A binder for SsgB, the sporulation-specific cell division protein of Saccharopolyspora erythraea, faces a mixed surface. The site combines strands bearing aliphatic and aromatic side chains with loops rich in small and polar residues. The chemical problem is to cover the nonpolar groups without taking water from polar ones and leaving them unpaired.

Target sequence: MRNDHVTLRSTAVFDLLAPQTPAVPVQVELRYDTRDPYAVVAAFRTGRAGWVEWVFARDLLADGLIAHAGVGDVTIRPAVDDPEVVVIELSSPSGHAVFEASAQELADFLDRTYDVVVPGNENLWVNVDDALTRLLPHDLS

Starting minibinder, 85 residues: MEMVALLMALAQGKGGKLKVYVESEEDAREEIEEVVEDLEENYPGYYATVRYDEVLGAWEIRVYDEDDELVAIIEVYLYEEYRRQ

The two are predicted to dock like this:
Amino acid sequence: MRNDHVTLRSTAVFDLLAPQTPAVPVQVELRYDTRDPYAVVAAFRTGRAGWVEWVFARDLLADGLIAHAGVGDVTIRPAVDDPEVVVIELSSPSGHAVFEASAQELADFLDRTYDVVVPGNENLWVNVDDALTRLLPHDLS
Amino acid sequence: MEMVALLMALAQGKGGKLKVYVESEEDAREEIEEVVEDLEENYPGYYATVRYDEVLGAWEIRVYDEDDELVAIIEVYLYEEYRRQ
């Protein structure tokens, strides 16, 4: 089991699309943590001081760079008329938001995650906390 | 400055909640002020109420439309209690 956990971070700007208004640039921090090796977190800056977090499957992001991917609360696809743009739709039971992002920036981030956890090796990281619990004193939380 | 929180909360539709995280009480106040200012500037006839909910441990912003219908809820939480790696 792997116990040398790593967190990767990258910053990006996604454009929030809304009808009848210009696109709104939103600062986003992408995070990949080997404690949850199947997932990517996007932290969307909501103002000067706050943020909202959304969790994507890493494979969803990878698939979405190539073709329409996902069901439910996150879908990702290439823009029809611009190969350098990816469309991300975030949904909840009561609504949704649409973002456009740089395909190259997302691909570069994925490549960094692949350097740390090769696709298909995620399961080597999942049981690390259980193994550490058996070997370490109480009070691990 | 553009206020993404209000736009995302309204896009979720009626009854949806948006959870916003901040690092301090000063940041919470600033986030709340920005939401209210954006609402006043860009959504005529809409208004908000703000209160701290002691059960949630968060500030609750309720947004109402011109017909007094609740159209969005934004909850502002201190993130500092949740450790990062």

Every structure and every effect on binding described here is computed, and none is measured. Each candidate makes one substitution in the working design, meaning the best binder so far.

## Candidate 1: Ala5Asn

Q: Binder Ala5, in the first helix, rests against target Thr46, and their backbones share a hydrogen bond. Is predicted binding lost with Ala5Asn?

A: No, it is preserved, and the working design stays as it is. Asn5 touches and hydrogen-bonds to Thr46, but binder Glu31 loses its own bond to that residue. One polar contact may simply offset another.

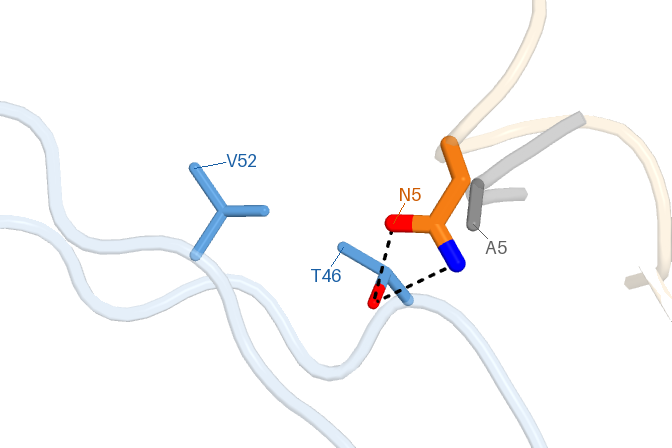
Ala5Asn is shown with the old side chain in gray, the new one in orange, and target Thr46 and Val52 in blue. Only one of the repeated predictions is pictured each time, with dashes for its possible hydrogen bonds; only those that persist from model to model count as bonds in the text.

## Candidate 2: Asp27Glu

Q: Binder Asp27, in the second helix, lies against target Ala49. With Asp27Glu, would the modelled complex be more or less stable?

A: Less stable, so Asp27 stays. Glutamate still touches Ala49, but the salt bridge from binder Glu34 to target Arg48 disappears. The charge is unchanged, which suggests that the extra length unsettles the fit against this target loop.

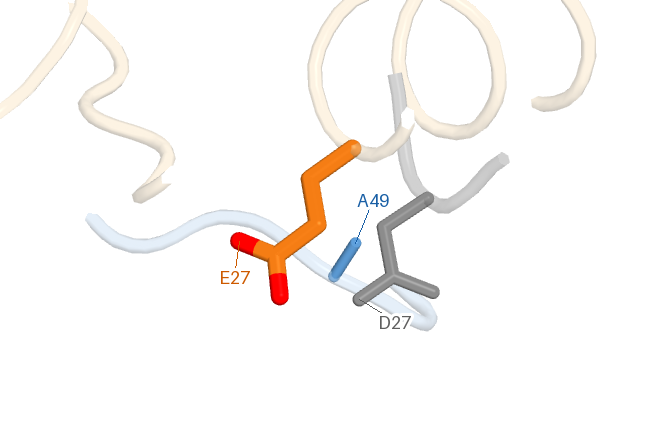
Asp27Glu is shown beside target Ala49.

## Candidate 3: Met8Ile

Q: Binder Met8, in the first helix, contacts target Phe99. Going by the prediction, would I regret ordering Met8Ile?

A: Probably, because predicted binding gets worse. Ile8 keeps the Phe99 contact and adds target Leu16, so the contacts do not explain the decline. A side chain that branches next to the backbone may suit this helix less well than flexible methionine, which is retained.

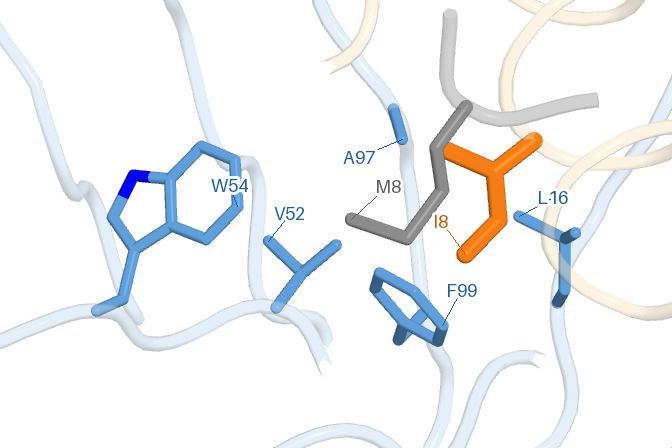
Met8Ile is shown among target Leu16, Val52, Trp54, Ala97 and Phe99.

## Candidate 4: Gly15Asp

Q: Binder Gly15, in the loop after the first helix, only grazes target Ser94. Does Gly15Asp cost any predicted binding?

A: No, predicted binding improves, and this becomes the working design. Asp15 has no persistent target contact, so the benefit is probably indirect, perhaps from a less flexible loop. Binder Val4 and Met8 gain contacts with target Leu16 and Val52, respectively, and the backbone of binder Leu10 bonds to target Ser92. Binder Glu34 loses its salt bridge to target Arg48, so that loss alone need not be harmful.

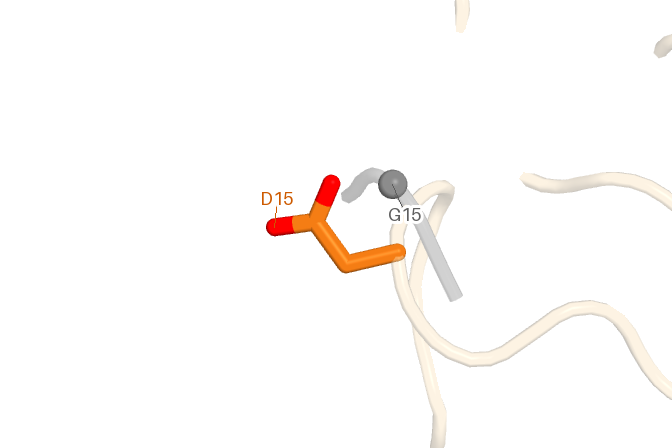
Gly15Asp is shown with the old binder laid onto the new pose and no target residue near enough to draw.

## Candidate 5: Gln12Leu

Q: Binder Gln12, at the end of the first helix, makes only marginal contact with target Ser92. Would Gln12Leu make the predicted complex more or less stable?

A: Far more stable, and the substitution is carried forward. Leu12 nestles against target Trp54, Ser91, Ser92, His96 and Ala97, while its backbone hydrogen-bonds to target Ser92, Ser94 and Gly95. The backbones of binder Ala11 and Lys14 also gain bonds, to target His96 and Ser94 respectively. Leucine is easier to bury than a polar amide, and seating it probably brings the surrounding backbone within bonding range.

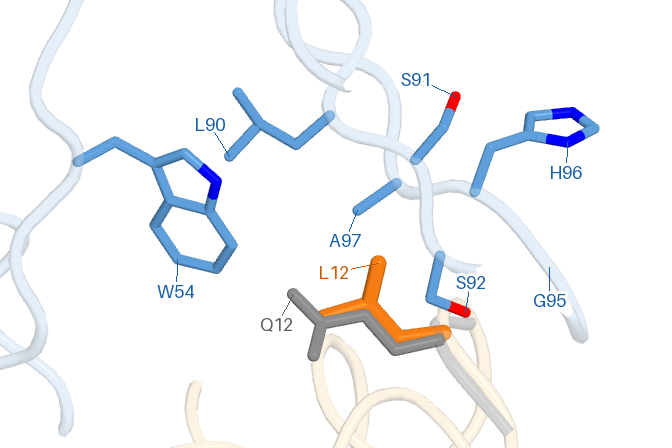
Gln12Leu is shown, with the old binder laid onto the new pose, among target residues including Trp54, Ser92, His96 and Ala97.

## Candidate 6: Ala5Asn

Q: In the current working design, binder Ala5 touches target Thr46 without a hydrogen bond. Would the predicted binding make me regret ordering Ala5Asn in this setting?

A: Perhaps a little, as it is slightly worse. Asn5 bonds to both the backbone and side chain of Thr46, but binder Glu31 again loses its bond there, and binder Met8 parts from target Val52 and Trp54. The new bonds apparently do not repay what they displace, and Ala5 stays.

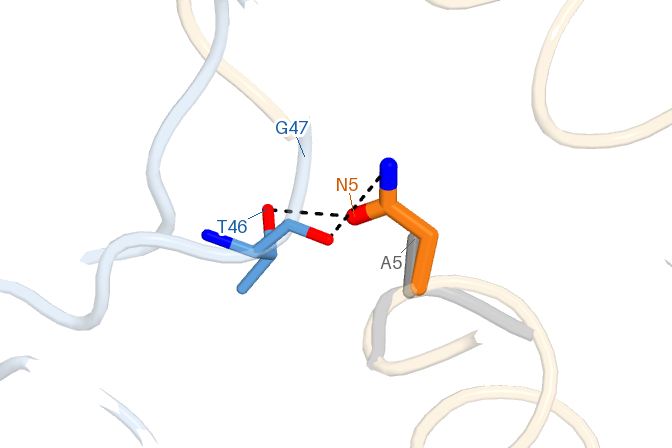
Ala5Asn is shown beside target Thr46 and Gly47.

## Candidate 7: Tyr21Phe

Q: Binder Tyr21, in the first strand, lies against target Trp51 and pairs with it through a backbone hydrogen bond. Is binding expected to fall with Tyr21Phe?

A: No, it is expected to rise, and Phe21 joins the working design. Both interactions with Trp51 survive, and the residue now also touches target Glu53. Removing the hydroxyl may let the ring settle closer without the cost of burying a polar group.

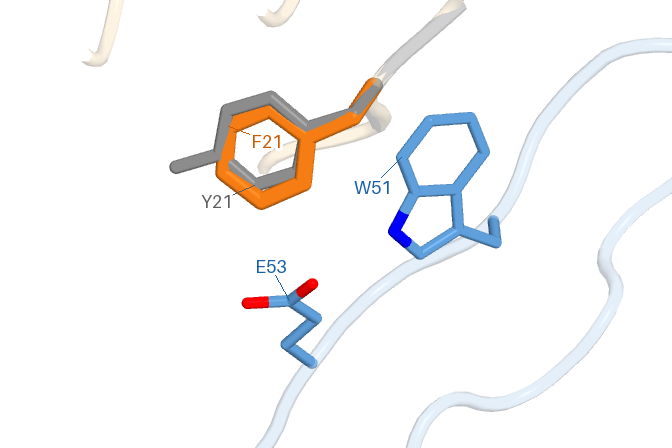
Tyr21Phe is shown with target Trp51 and Glu53.

## Candidate 8: Leu12Phe

Q: Binder Leu12 occupies a pocket between target Trp54 and the target stretch from Ser91 to Ala97. With Leu12Phe, would the computed complex gain or lose stability?

A: It is about equally stable, so Leu12 stays. Phe12 keeps the backbone hydrogen bonds and most of the packing, exchanging target Ser91 for Leu90. The pocket seems to accept a single aromatic ring without rewarding it.

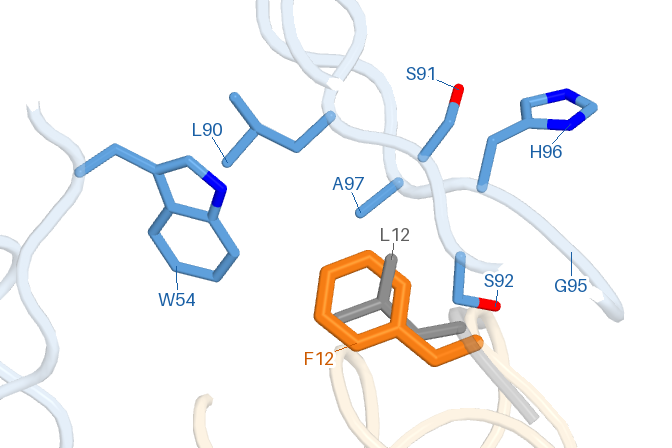
Leu12Phe is shown among target residues including Trp54, Leu90, Ser92 and His96.

## Candidate 9: Leu12Trp

Q: Binder Leu12 combines its packing against target Trp54 with backbone bonds to target Ser92, Ser94 and Gly95. Is Leu12Trp an order I would regret?

A: Very likely, since predicted binding is far worse. Trp12 touches target Gly95 and His96 but misses Trp54, and keeps only the bond to Ser92. The binder shifts, pulling its Val4 and Ala5 off target Thr46. The double ring is probably too large for a space that accepts leucine or phenylalanine.

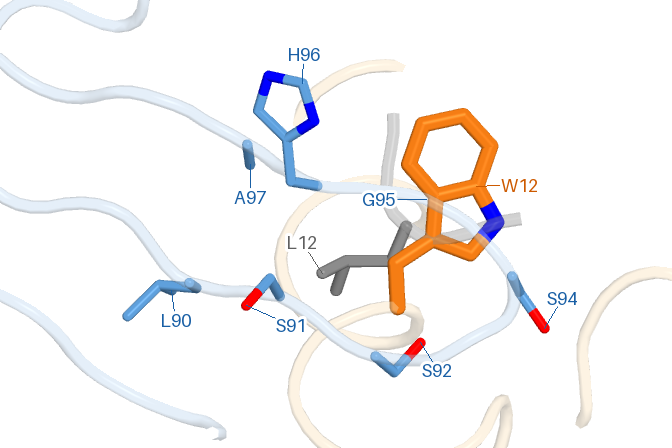
Leu12Trp is shown among target residues including Ser92, Ser94, Gly95 and His96.

## Candidate 10: Glu30Ile

Q: Binder Glu30, in the second helix, forms a salt bridge with target Arg48. Is modelled binding lost with Glu30Ile?

A: No, it holds about level, and Glu30 remains. Ile30 leans on target Arg48 and Ala49. Arginine has a nonpolar stem as well as a charged tip, so packing against it may compensate for the missing salt bridge.

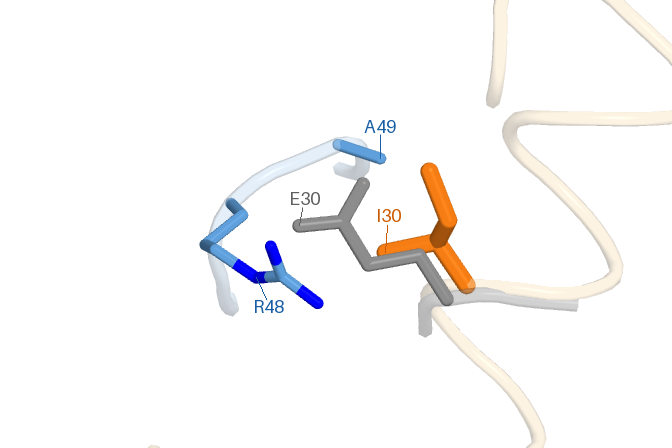
Glu30Ile is shown beside target Arg48 and Ala49.

## Candidate 11: Lys14Pro

Q: Binder Lys14, in the loop after the first helix, bonds through its backbone to target Ser94. If Lys14Pro went in, would the predicted complex be more or less stable?

A: Far less stable, so Lys14 stays. Pro14 has no lasting target contact, and the binder moves, taking its Val4 away from target Val26 and Thr46. Proline restricts backbone angles and lacks an amide hydrogen, and either feature could spoil the loop's fit.

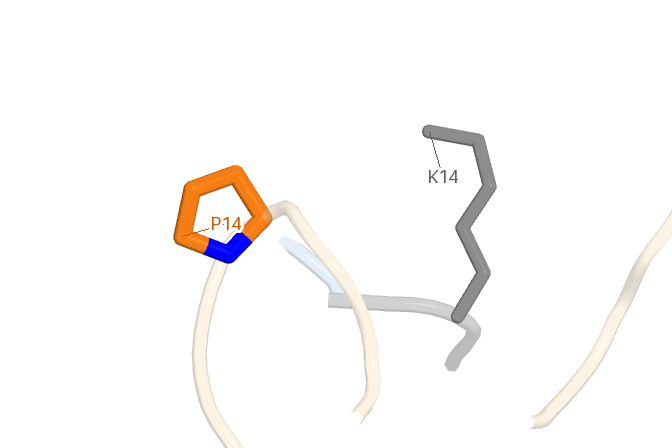
Lys14Pro is shown with the old binder overlaid on the new pose and no target residue within drawing range.

## Candidate 12: Leu12Val

Q: Binder Leu12 reaches target Trp54 and Ala97 from the end of its helix. On predicted binding, would I regret choosing Leu12Val?

A: Probably, because it declines, and leucine is kept. Val12 touches target Leu90, Ser91, Gly95 and His96 but loses Trp54 and Ala97. Only its backbone bond to target Ser92 persists, and the binder changes position. Being nonpolar is apparently insufficient, as valine seems too short to do what leucine and phenylalanine do.

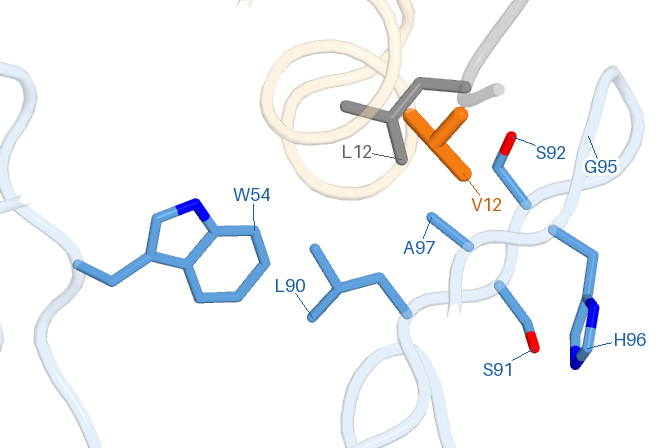
Leu12Val is shown among target residues including Trp54, Leu90, Ser91, Gly95 and His96.

## Candidate 13: Gly13Thr

Q: Binder Gly13, just past the first helix, brushes target Ser94. Does computed binding drop with Gly13Thr?

A: Yes, it drops, and Gly13 stays. Thr13 gains a hydrogen bond to Ser94, but binder Leu12 loses its backbone bonds to target Ser94 and Gly95 and its contact with target Ala97. Glycine may permit a turn that threonine cannot easily adopt.

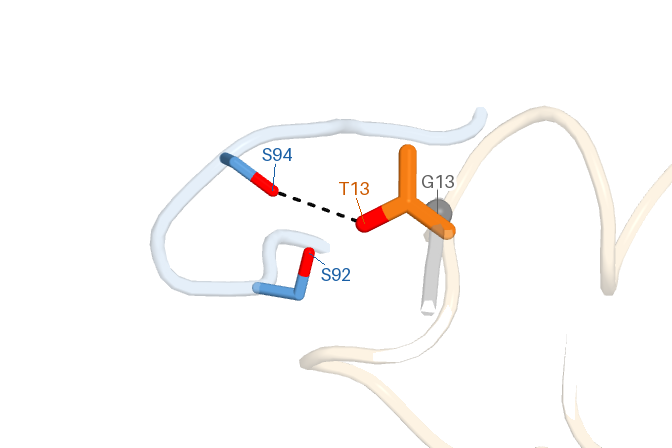
Gly13Thr is shown with target Ser92 and Ser94.

## Candidate 14: Val22Asn

Q: Binder Val22, in the first strand, makes faint contact with target Ala49, Gly50 and Trp51. Would Val22Asn raise or lower the stability of the modelled complex?

A: It stays about the same, and Val22 is retained. Asn22 hydrogen-bonds to the backbone of Gly50, while binder Val20 loses contact with that glycine. The new bond may do little more than replace one to water.

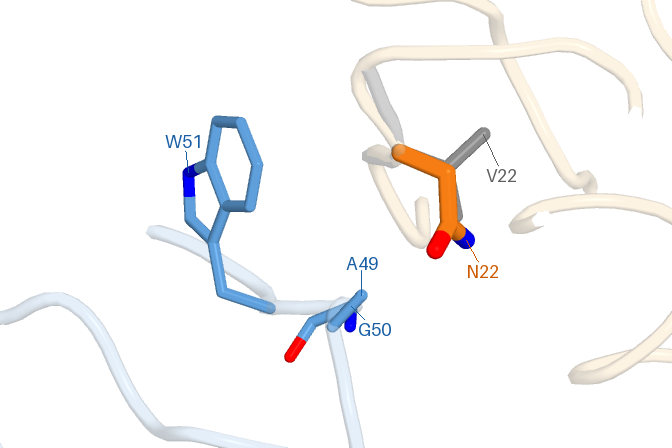
Val22Asn is shown beside target Ala49, Gly50 and Trp51.

## Candidate 15: Tyr79Asp

Q: Binder Tyr79, in the third helix, rests on target Trp51. Should I expect to regret ordering Tyr79Asp?

A: Probably, as computed binding weakens, so Tyr79 stays. Asp79 still touches Trp51, but binder Phe21 loses contact with target Glu53. A small carboxylate likely covers tryptophan less well than a ring does, and it may also repel Glu53.

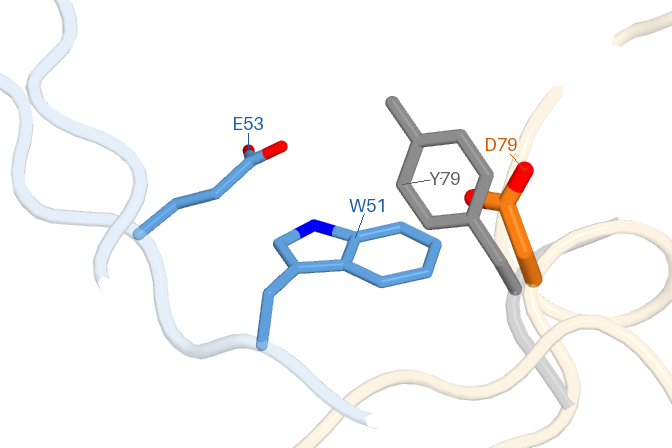
Tyr79Asp is shown with target Trp51 and Glu53.

## Candidate 16: Ala11Asn

Q: Binder Ala11, in the first helix, touches target Ala97 and shares a backbone hydrogen bond with target His96. Is predicted binding lost with Ala11Asn?

A: No, it is essentially unchanged, and Ala11 remains. Asn11 keeps both interactions, which suggests that this position contributes mainly through its backbone.

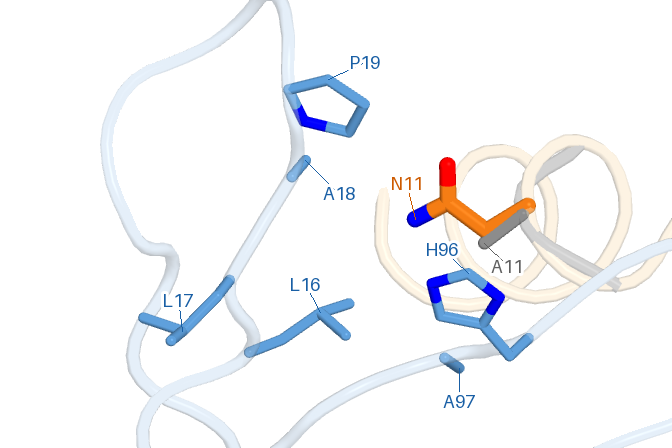
Ala11Asn is shown among target residues including Leu16, Ala18, His96 and Ala97.

## Candidate 17: Gly16Leu

Q: Binder Gly16, in the loop before the first strand, scarcely meets target Ser92 and Ser94. With Gly16Leu, would the computed complex be more or less stable?

A: Less stable, so Gly16 stays. The new leucine lies against Ser94, but the binder shifts and its Val4 and Ala5 leave target Thr46. Added bulk or reduced backbone freedom probably disturbs how the loop sits.

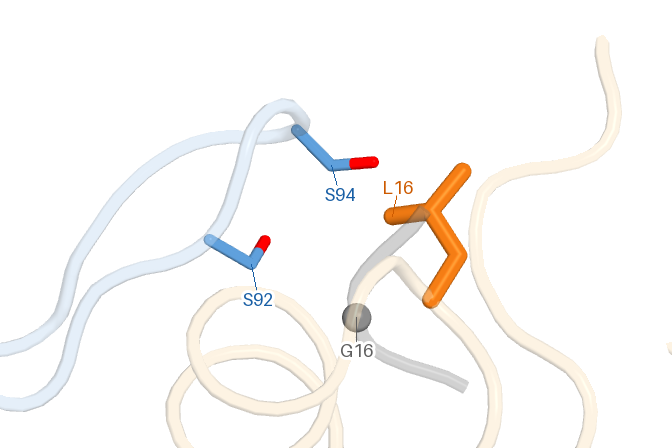
Gly16Leu is shown beside target Ser92 and Ser94.

## What the predictions favor

The best design overall is candidate 7, which carries Gln12Leu, Gly15Asp and Tyr21Phe. Its predicted binding is far better than that of the starting design, and its interface is modelled with confidence.

Final sequence: MEMVALLMALALGKDGKLKVFVESEEDAREEIEEVVEDLEENYPGYYATVRYDEVLGAWEIRVYDEDDELVAIIEVYLYEEYRRQ

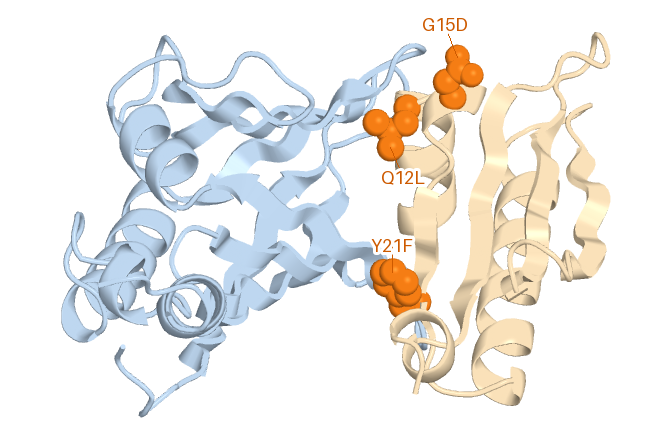
The whole final complex is shown with the target in pale blue, the binder in pale orange, and the side chains changed by Gln12Leu, Gly15Asp and Tyr21Phe as orange spheres.

The predictions favor a binder whose first helix presents a nonpolar face, with its Val4, Leu7 and Met8 against target Val26, Leu16 and Phe99, respectively. Methionine is preferred to isoleucine at binder position 8. Position 12 needs a nonpolar side chain that reaches target Trp54 while its backbone bonds to the target loop around Ser94. Leucine and phenylalanine both serve, whereas glutamine, valine and tryptophan are disfavored.

In the following binder loop, the predictions favor glycine at 13 and 16, aspartate over glycine at 15, and no proline at 14. Around target Trp51 they favor aromatic rings, supplied by binder Phe21 and Tyr79, and beside target Ala49 they prefer aspartate to glutamate at binder position 27. Binder positions 11, 22 and 30 tolerate the alternatives tried. Extra side-chain hydrogen bonds from positions 5, 13 and 22 bring no predicted gain, and are best avoided where they displace existing packing or backbone bonds.